Interviewer: A phenylalanine stands out at this site, the only aromatic residue its helices offer. It belongs to a DUF3168 domain-containing protein from Actinotignum urinale, and the binder is a nanobody.

The target sequence is: MMVNVEKELIRFFSETFPKITVCADVPKTRPKRFITLERTGGSQTRFLDYPQIAVQAWAESKLDASELAYQARQATLGLVLAPWVAAVTPGGLYSFPDPESRQARYQFTLELVVTTNR

The starting nanobody, numbered sequentially along its chain, is: QVQLQESGGGLVQAGGSLRVSCAASGRNSRFYIMAWFRQAPGKEREFLAAMWYYGLAKYGDSVRGRFTISRDYAKNSVDLQLDGLRPEDTAVYYCAAGNTPRIDVEEEDFKYWGQGTQVTVSS

The predicted pose of the binder on its target:
Amino acid sequence: MMVNVEKELIRFFSETFPKITVCADVPKTRPKRFITLERTGGSQTRFLDYPQIAVQAWAESKLDASELAYQARQATLGLVLAPWVAAVTPGGLYSFPDPESRQARYQFTLELVVTTNR
Amino acid sequence: QVQLQESGGGLVQAGGSLRVSCAASGRNSRFYIMAWFRQAPGKEREFLAAMWYYGLAKYGDSVRGRFTISRDYAKNSVDLQLDGLRPEDTAVYYCAAGNTPRIDVEEEDFKYWGQGTQVTVSS
């Protein structure tokens, strides 16, 4: 059975930041600070999955969004302790503002190697 | 089977420095978070500092600026450098560890505890 990486990452970030909403979709009513994430690609073999994930930190200011993104990115290095993770490679952090809402947003990419069987 | 062993306690004069160390051993002894607490007689146990596996450090208000936590991943240990010691810092210092990634940990999140090391600061 394949690991649902988006579900596991939502759980990990929600545990890491209990006061931060973490979700796959931008909520209808946006919190002042939240994290969204989405699998954007990656390959699979019979035993390993190589997901690429976009992780977005949203806040009311650029500084607050960047700080949340930096904290989230740093925390992903702890995923090496999770039994479903074989490797973690966080990418560069960059500003990615949402023009529609004017809410500040920073993004980083995350590349993982994940075991595909229990 | 996991053991936390503190060392480095002792007697020191006010204004002095001391380094306490905590080594984790046994199977499955890699933790998301390791921390230092202290408890003086008749007082509640006090949070001093914590370090997450990925290097985030947090400090209690009473010790910020005087104490420095560091981690040696090769030795699987966490150290607390105690500078500017005062008689009020006299306590048993405890190492603790937990397997939660939470950034806002509470004392209950630490499942493993050492036996403590005595630090005594004379005037």

Designer: That is the target's F12, part of a helical surface running to L81, with F17 and P18 in a loop. Every structure and outcome here is computed, not measured. Each round compares a substitution with the best design so far, the reference.

Interviewer: The binder's I103, in CDR3, rests on the target's F17 and makes a backbone-to-backbone hydrogen bond with T16. Is this binder improved by I to W at position 103?

Designer: It appears not; predicted binding worsens sharply. The variant has no reliable placement, perhaps because the indole is too bulky beside that backbone pairing.

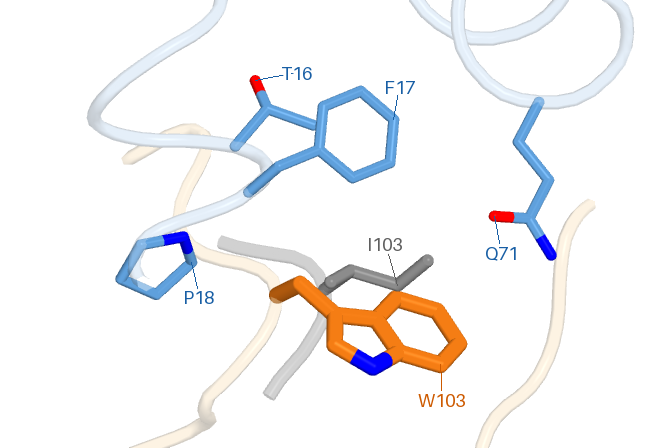
I to W at position 103 near target T16, F17 and P18, with the old side chain gray, the new orange and the target blue. In every panel, a dashed line is a polar contact in that particular model; the text counts only contacts that most of the models share.

Interviewer: In CDR2, Y54 lies against the target's Q74 and A75, with a backbone hydrogen bond to Q74. What follows from Y to S at position 54?

Designer: Probably stronger engagement, so this becomes the reference. Serine keeps those contacts and adds L77. The binder's L56 reaches Q74 and A75, while its Y32 leaves G78. The loop may settle differently against the helix.

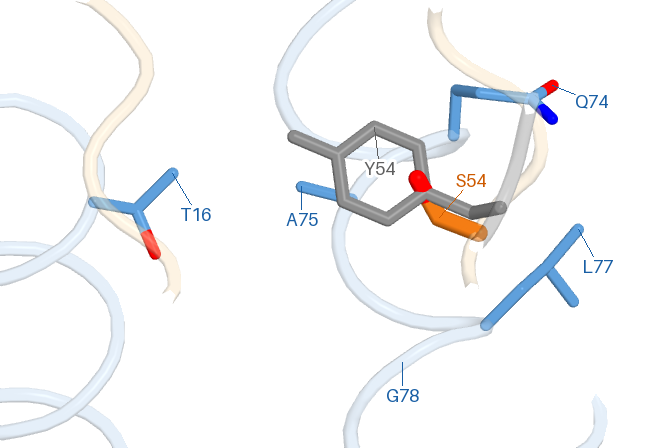
Y to S at position 54, near target Q74, A75 and L77.

Interviewer: Its neighbour Y53 covers the target's V80 and L81. Is binding enhanced by Y to R at position 53?

Designer: No, it is predicted to be greatly diminished, with no dependable docking. A charged group probably suits this hydrophobic patch much less than a ring does.

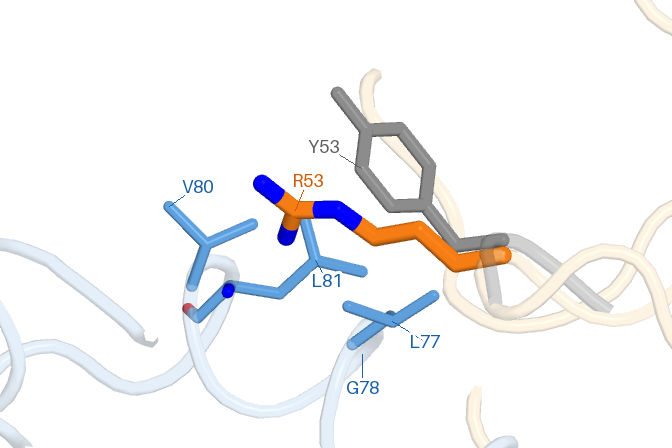
Y to R at position 53, overlaid on the earlier pose near target V80 and L81.

Interviewer: S54 now touches the target's Q74, A75 and L77. Is S to Q at position 54 an improvement?

Designer: No, a large predicted step backward, and the pose becomes uncertain. Size alone cannot explain it, since tyrosine docks here. A flexible polar amide may pack poorly.

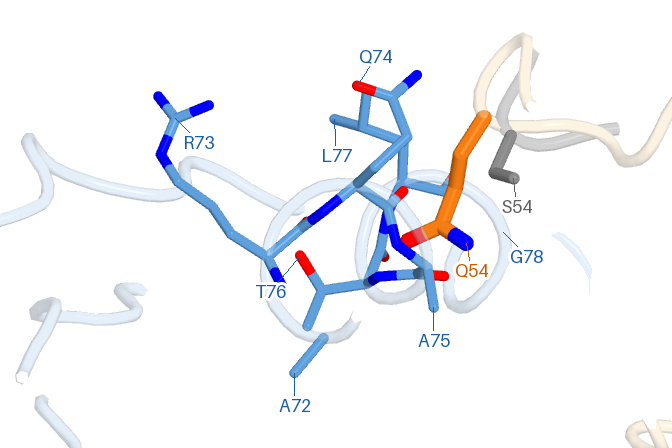
S to Q at position 54, overlaid on the earlier pose near target Q74, A75 and L77.

Interviewer: L56, also in CDR2, leans on the target's Q74 and A75. Characterise the effect of L to T at position 56.

Designer: Very unfavourable in the prediction, with no clear binding arrangement. Threonine is shorter and more polar, and may not supply leucine's packing.

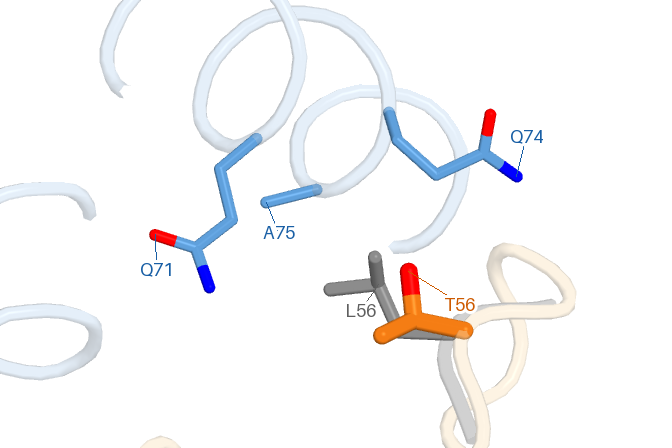
L to T at position 56, overlaid on the earlier pose near target Q74 and A75.

Interviewer: In CDR3, R102 meets the target's P18. Would R to Q at position 102 be preferred?

Designer: No, the reference is expected to bind far better, and the variant finds no settled position. Arginine's reach or charge may matter, though that contact alone hardly explains the loss.

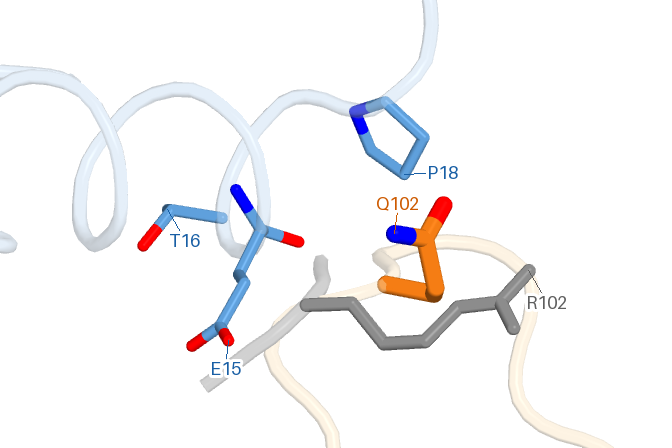
R to Q at position 102, overlaid on the earlier pose near target E15, T16 and P18.

Interviewer: R30, in CDR1, lies along the target's L81. Does R to I at position 30 improve the binder?

Designer: It appears not; modelled binding worsens. Isoleucine only grazes L81, suggesting that reach matters more here than hydrophobicity.

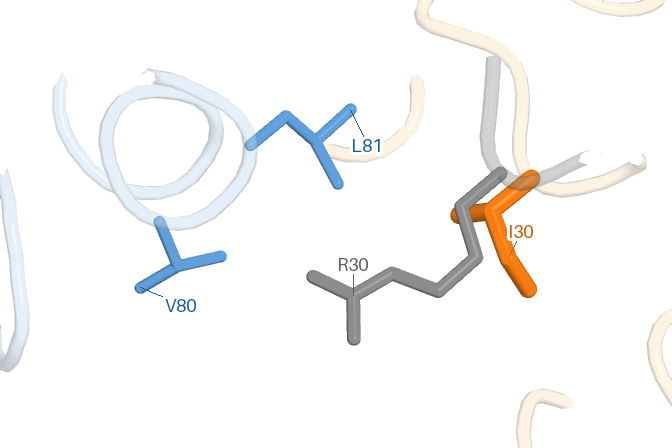
R to I at position 30, near target V80 and L81.

Interviewer: Starting from that same arginine on L81, predict the consequence of R to V at position 30.

Designer: Probably weaker engagement. Valine also scarcely reaches L81, which fits a need for arginine's long chain.

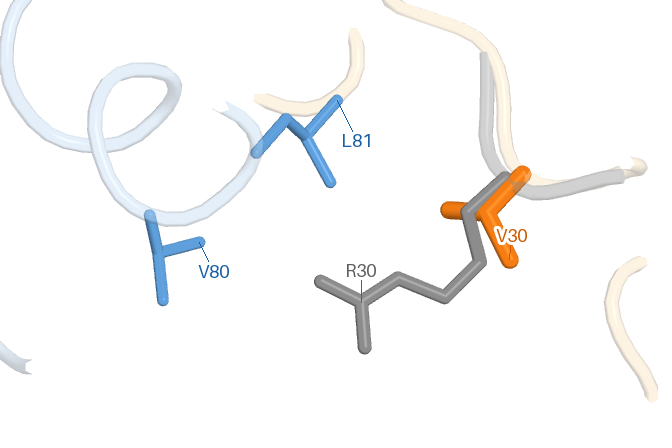
R to V at position 30, near target V80 and L81.

Interviewer: Next door, F31 only brushes the target's L81. Is binding enhanced by F to Y at position 31?

Designer: No, computed binding is much diminished, and no trustworthy pose emerges. So faint a contact doesn't explain why an added hydroxyl costs so much.

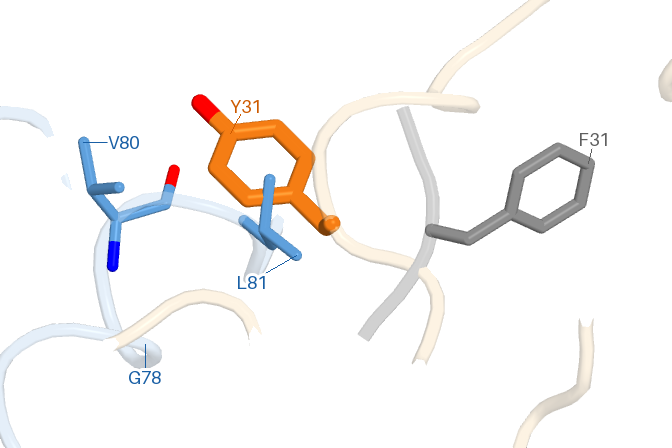
F to Y at position 31, overlaid on the earlier pose near target G78, V80 and L81.

Interviewer: D104, in CDR3, sits against the target's P18. Does D to T at position 104 improve on the reference?

Designer: No, it is predicted to be a major step backward, without a convincing placement. Aspartate may support the loop's shape or complement the target's nearby K19.

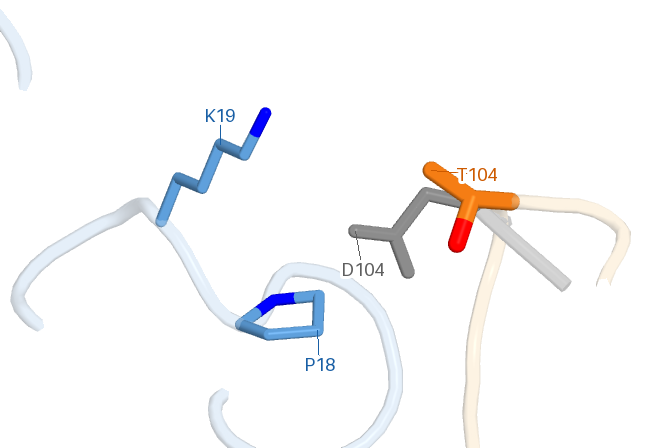
D to T at position 104, overlaid on the earlier pose near target P18 and K19.

Interviewer: G98, in CDR3, has no lasting contact with the target. What is the effect of G to A at position 98?

Designer: Favourable: predicted binding improves, and this is the new reference. Alanine makes no steady contact either. S54 loses its hydrogen bond to Q74, and L56 leaves Q74 and A75. The contacts don't explain the gain; alanine may stiffen the loop.

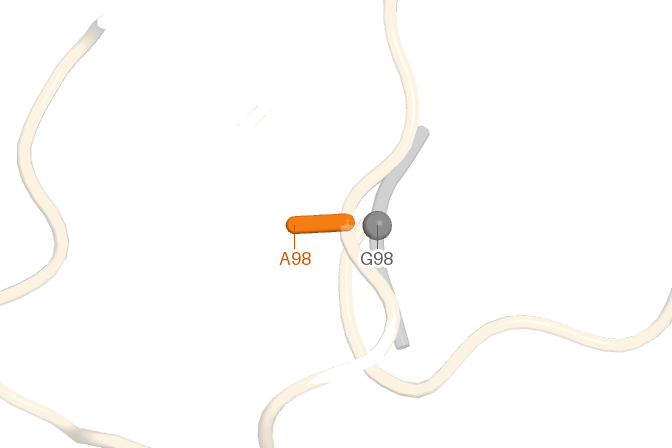
G to A at position 98, with no target residue close enough to draw.

Interviewer: S54 now rests on the target's Q74 and L77. Would S to I at position 54 be preferred?

Designer: No, the reference is predicted to bind much better, and the variant's docking is uncertain. Branching close to the backbone may fit badly against this helix.

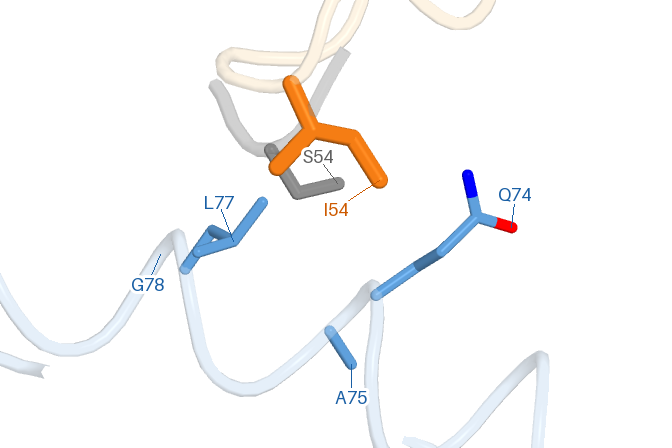
S to I at position 54, near target Q74, A75 and L77.

Interviewer: In CDR1, Y32 contacts the target's F12 and L81. Is the binder improved by Y to T at position 32?

Designer: It appears not; computed binding worsens greatly, leaving no reliable pose. Threonine is probably too short and polar to cover this hydrophobic surface.

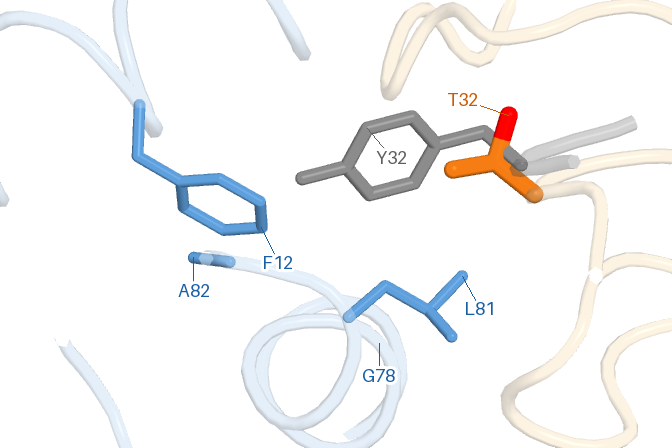
Y to T at position 32, near target F12, G78 and L81.

Interviewer: P101, in CDR3, nestles against the target's F12, E15 and T16. What do you predict for P to L at position 101?

Designer: Probably far weaker engagement, with no well-defined complex. Proline's compact ring may both fit the helix and hold the loop's bend.

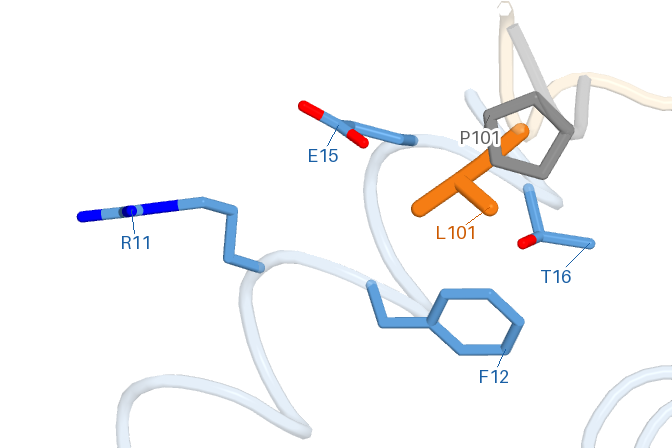
P to L at position 101, overlaid on the earlier pose near target F12, E15 and T16.

Interviewer: The reference still has S54 on the target's Q74 and L77. Is binding enhanced by S to W at position 54?

Designer: Yes, greatly enhanced in the prediction, so it becomes the reference. Tryptophan spans T16, Q74, A75 and L77, and the binder's Y32 regains G78. The broad, flat indole plausibly bridges the two helical stretches in a way that tyrosine, serine, glutamine and isoleucine cannot.

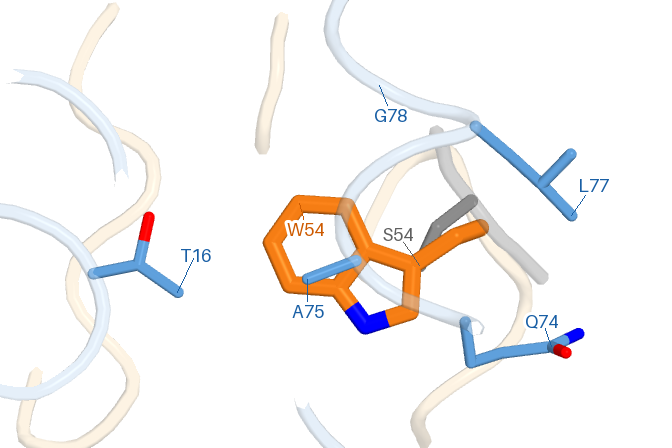
S to W at position 54, near target T16, Q74, A75 and L77.

Interviewer: Y32 now touches the target's F12, G78 and L81. Is Y to M at position 32 an improvement?

Designer: No, the predictions are roughly equal, so tyrosine stays. Methionine keeps G78 and L81 but loses F12. Unlike threonine, it seems long and hydrophobic enough to stand in.

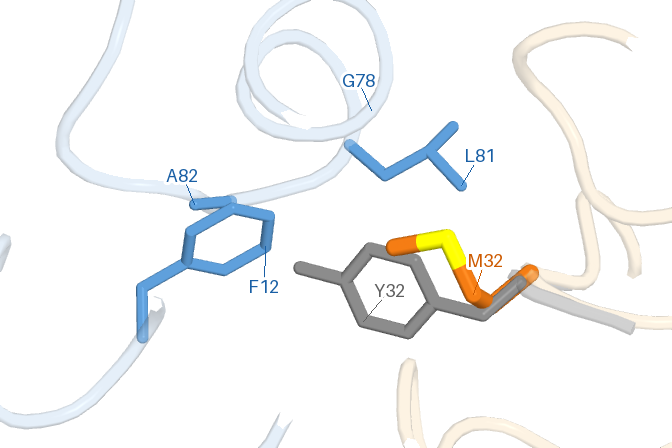
Y to M at position 32, near target F12, G78 and L81.

Interviewer: I103 lies against the target's T16 and F17, its backbone still bonded to T16. Characterise I to F at position 103.

Designer: Unfavourable: predicted binding suffers. Phenylalanine keeps those interactions and adds Q71, while the binder's W54 gains G78, so the contacts don't explain the loss. Taken with tryptophan's result, it suggests that aromatic bulk fits poorly here.

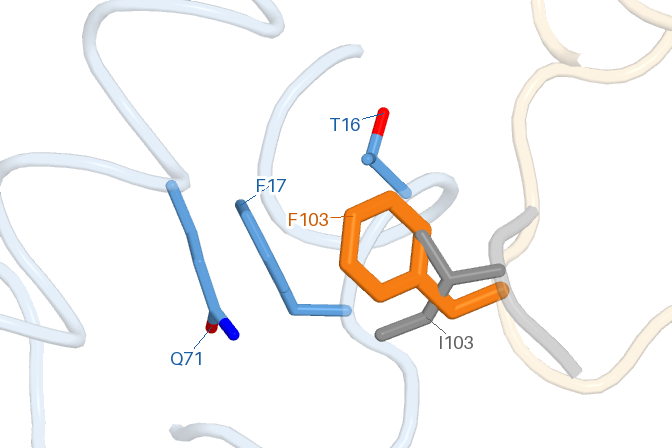
I to F at position 103, near target T16, F17 and Q71.

Interviewer: R102 now just skims the target's E15, T16 and P18. Would R to F at position 102 be preferred?

Designer: No, the reference is expected to bind far better. Phenylalanine settles on E15, and the binder's D104 trades P18 for a salt bridge with K19. Both this and glutamine remove a positive charge near the acidic E15, which may be the common cost.

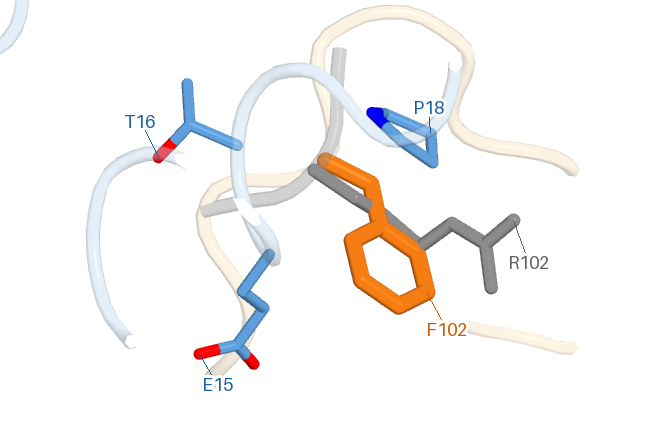
R to F at position 102, near target E15, T16 and P18.

Interviewer: Which design is best overall?

Designer: The one combining G to A at position 98 with Y to W at position 54, reached through serine. It is predicted to bind far better than the start, with a confidently modelled interface.

Its sequence is: QVQLQESGGGLVQAGGSLRVSCAASGRNSRFYIMAWFRQAPGKEREFLAAMWYWGLAKYGDSVRGRFTISRDYAKNSVDLQLDGLRPEDTAVYYCAAANTPRIDVEEEDFKYWGQGTQVTVSS

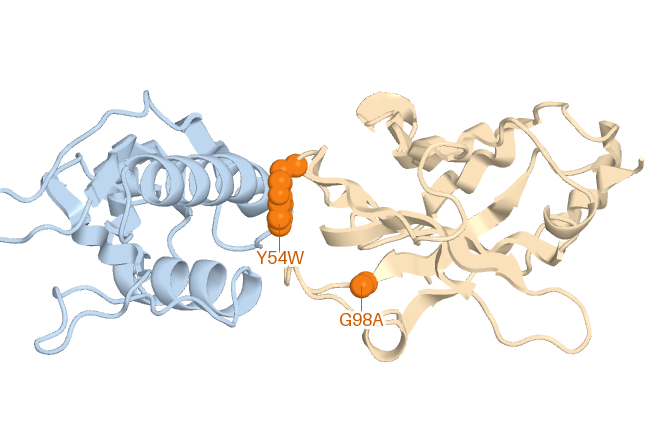
The final complex, target pale blue and binder pale orange, with side chains that differ from the start as orange spheres.

Interviewer: What does this target want from a binder?

Designer: The predictions favor broad packing on its helices: tryptophan at binder position 54 across T16, Q74, A75 and L77, tyrosine at 53 on V80 and L81, tyrosine or methionine at 32 over G78 and L81, and a long arginine at 30 reaching L81.

In CDR3, they favor proline at 101 against F12, isoleucine at 103 with its backbone bonded to T16, and aspartate at 104 on P18. The binder's T100 hydrogen-bonds to E15, though no substitution probes it. F31, L56, A98 and R102 look worth keeping despite little direct contact in the final design.

They disfavor short, branched side chains at 30, 32 and 56, glutamine or isoleucine at 54, arginine at 53, aromatic rings at 103 and loss of the charge at 102 or 104.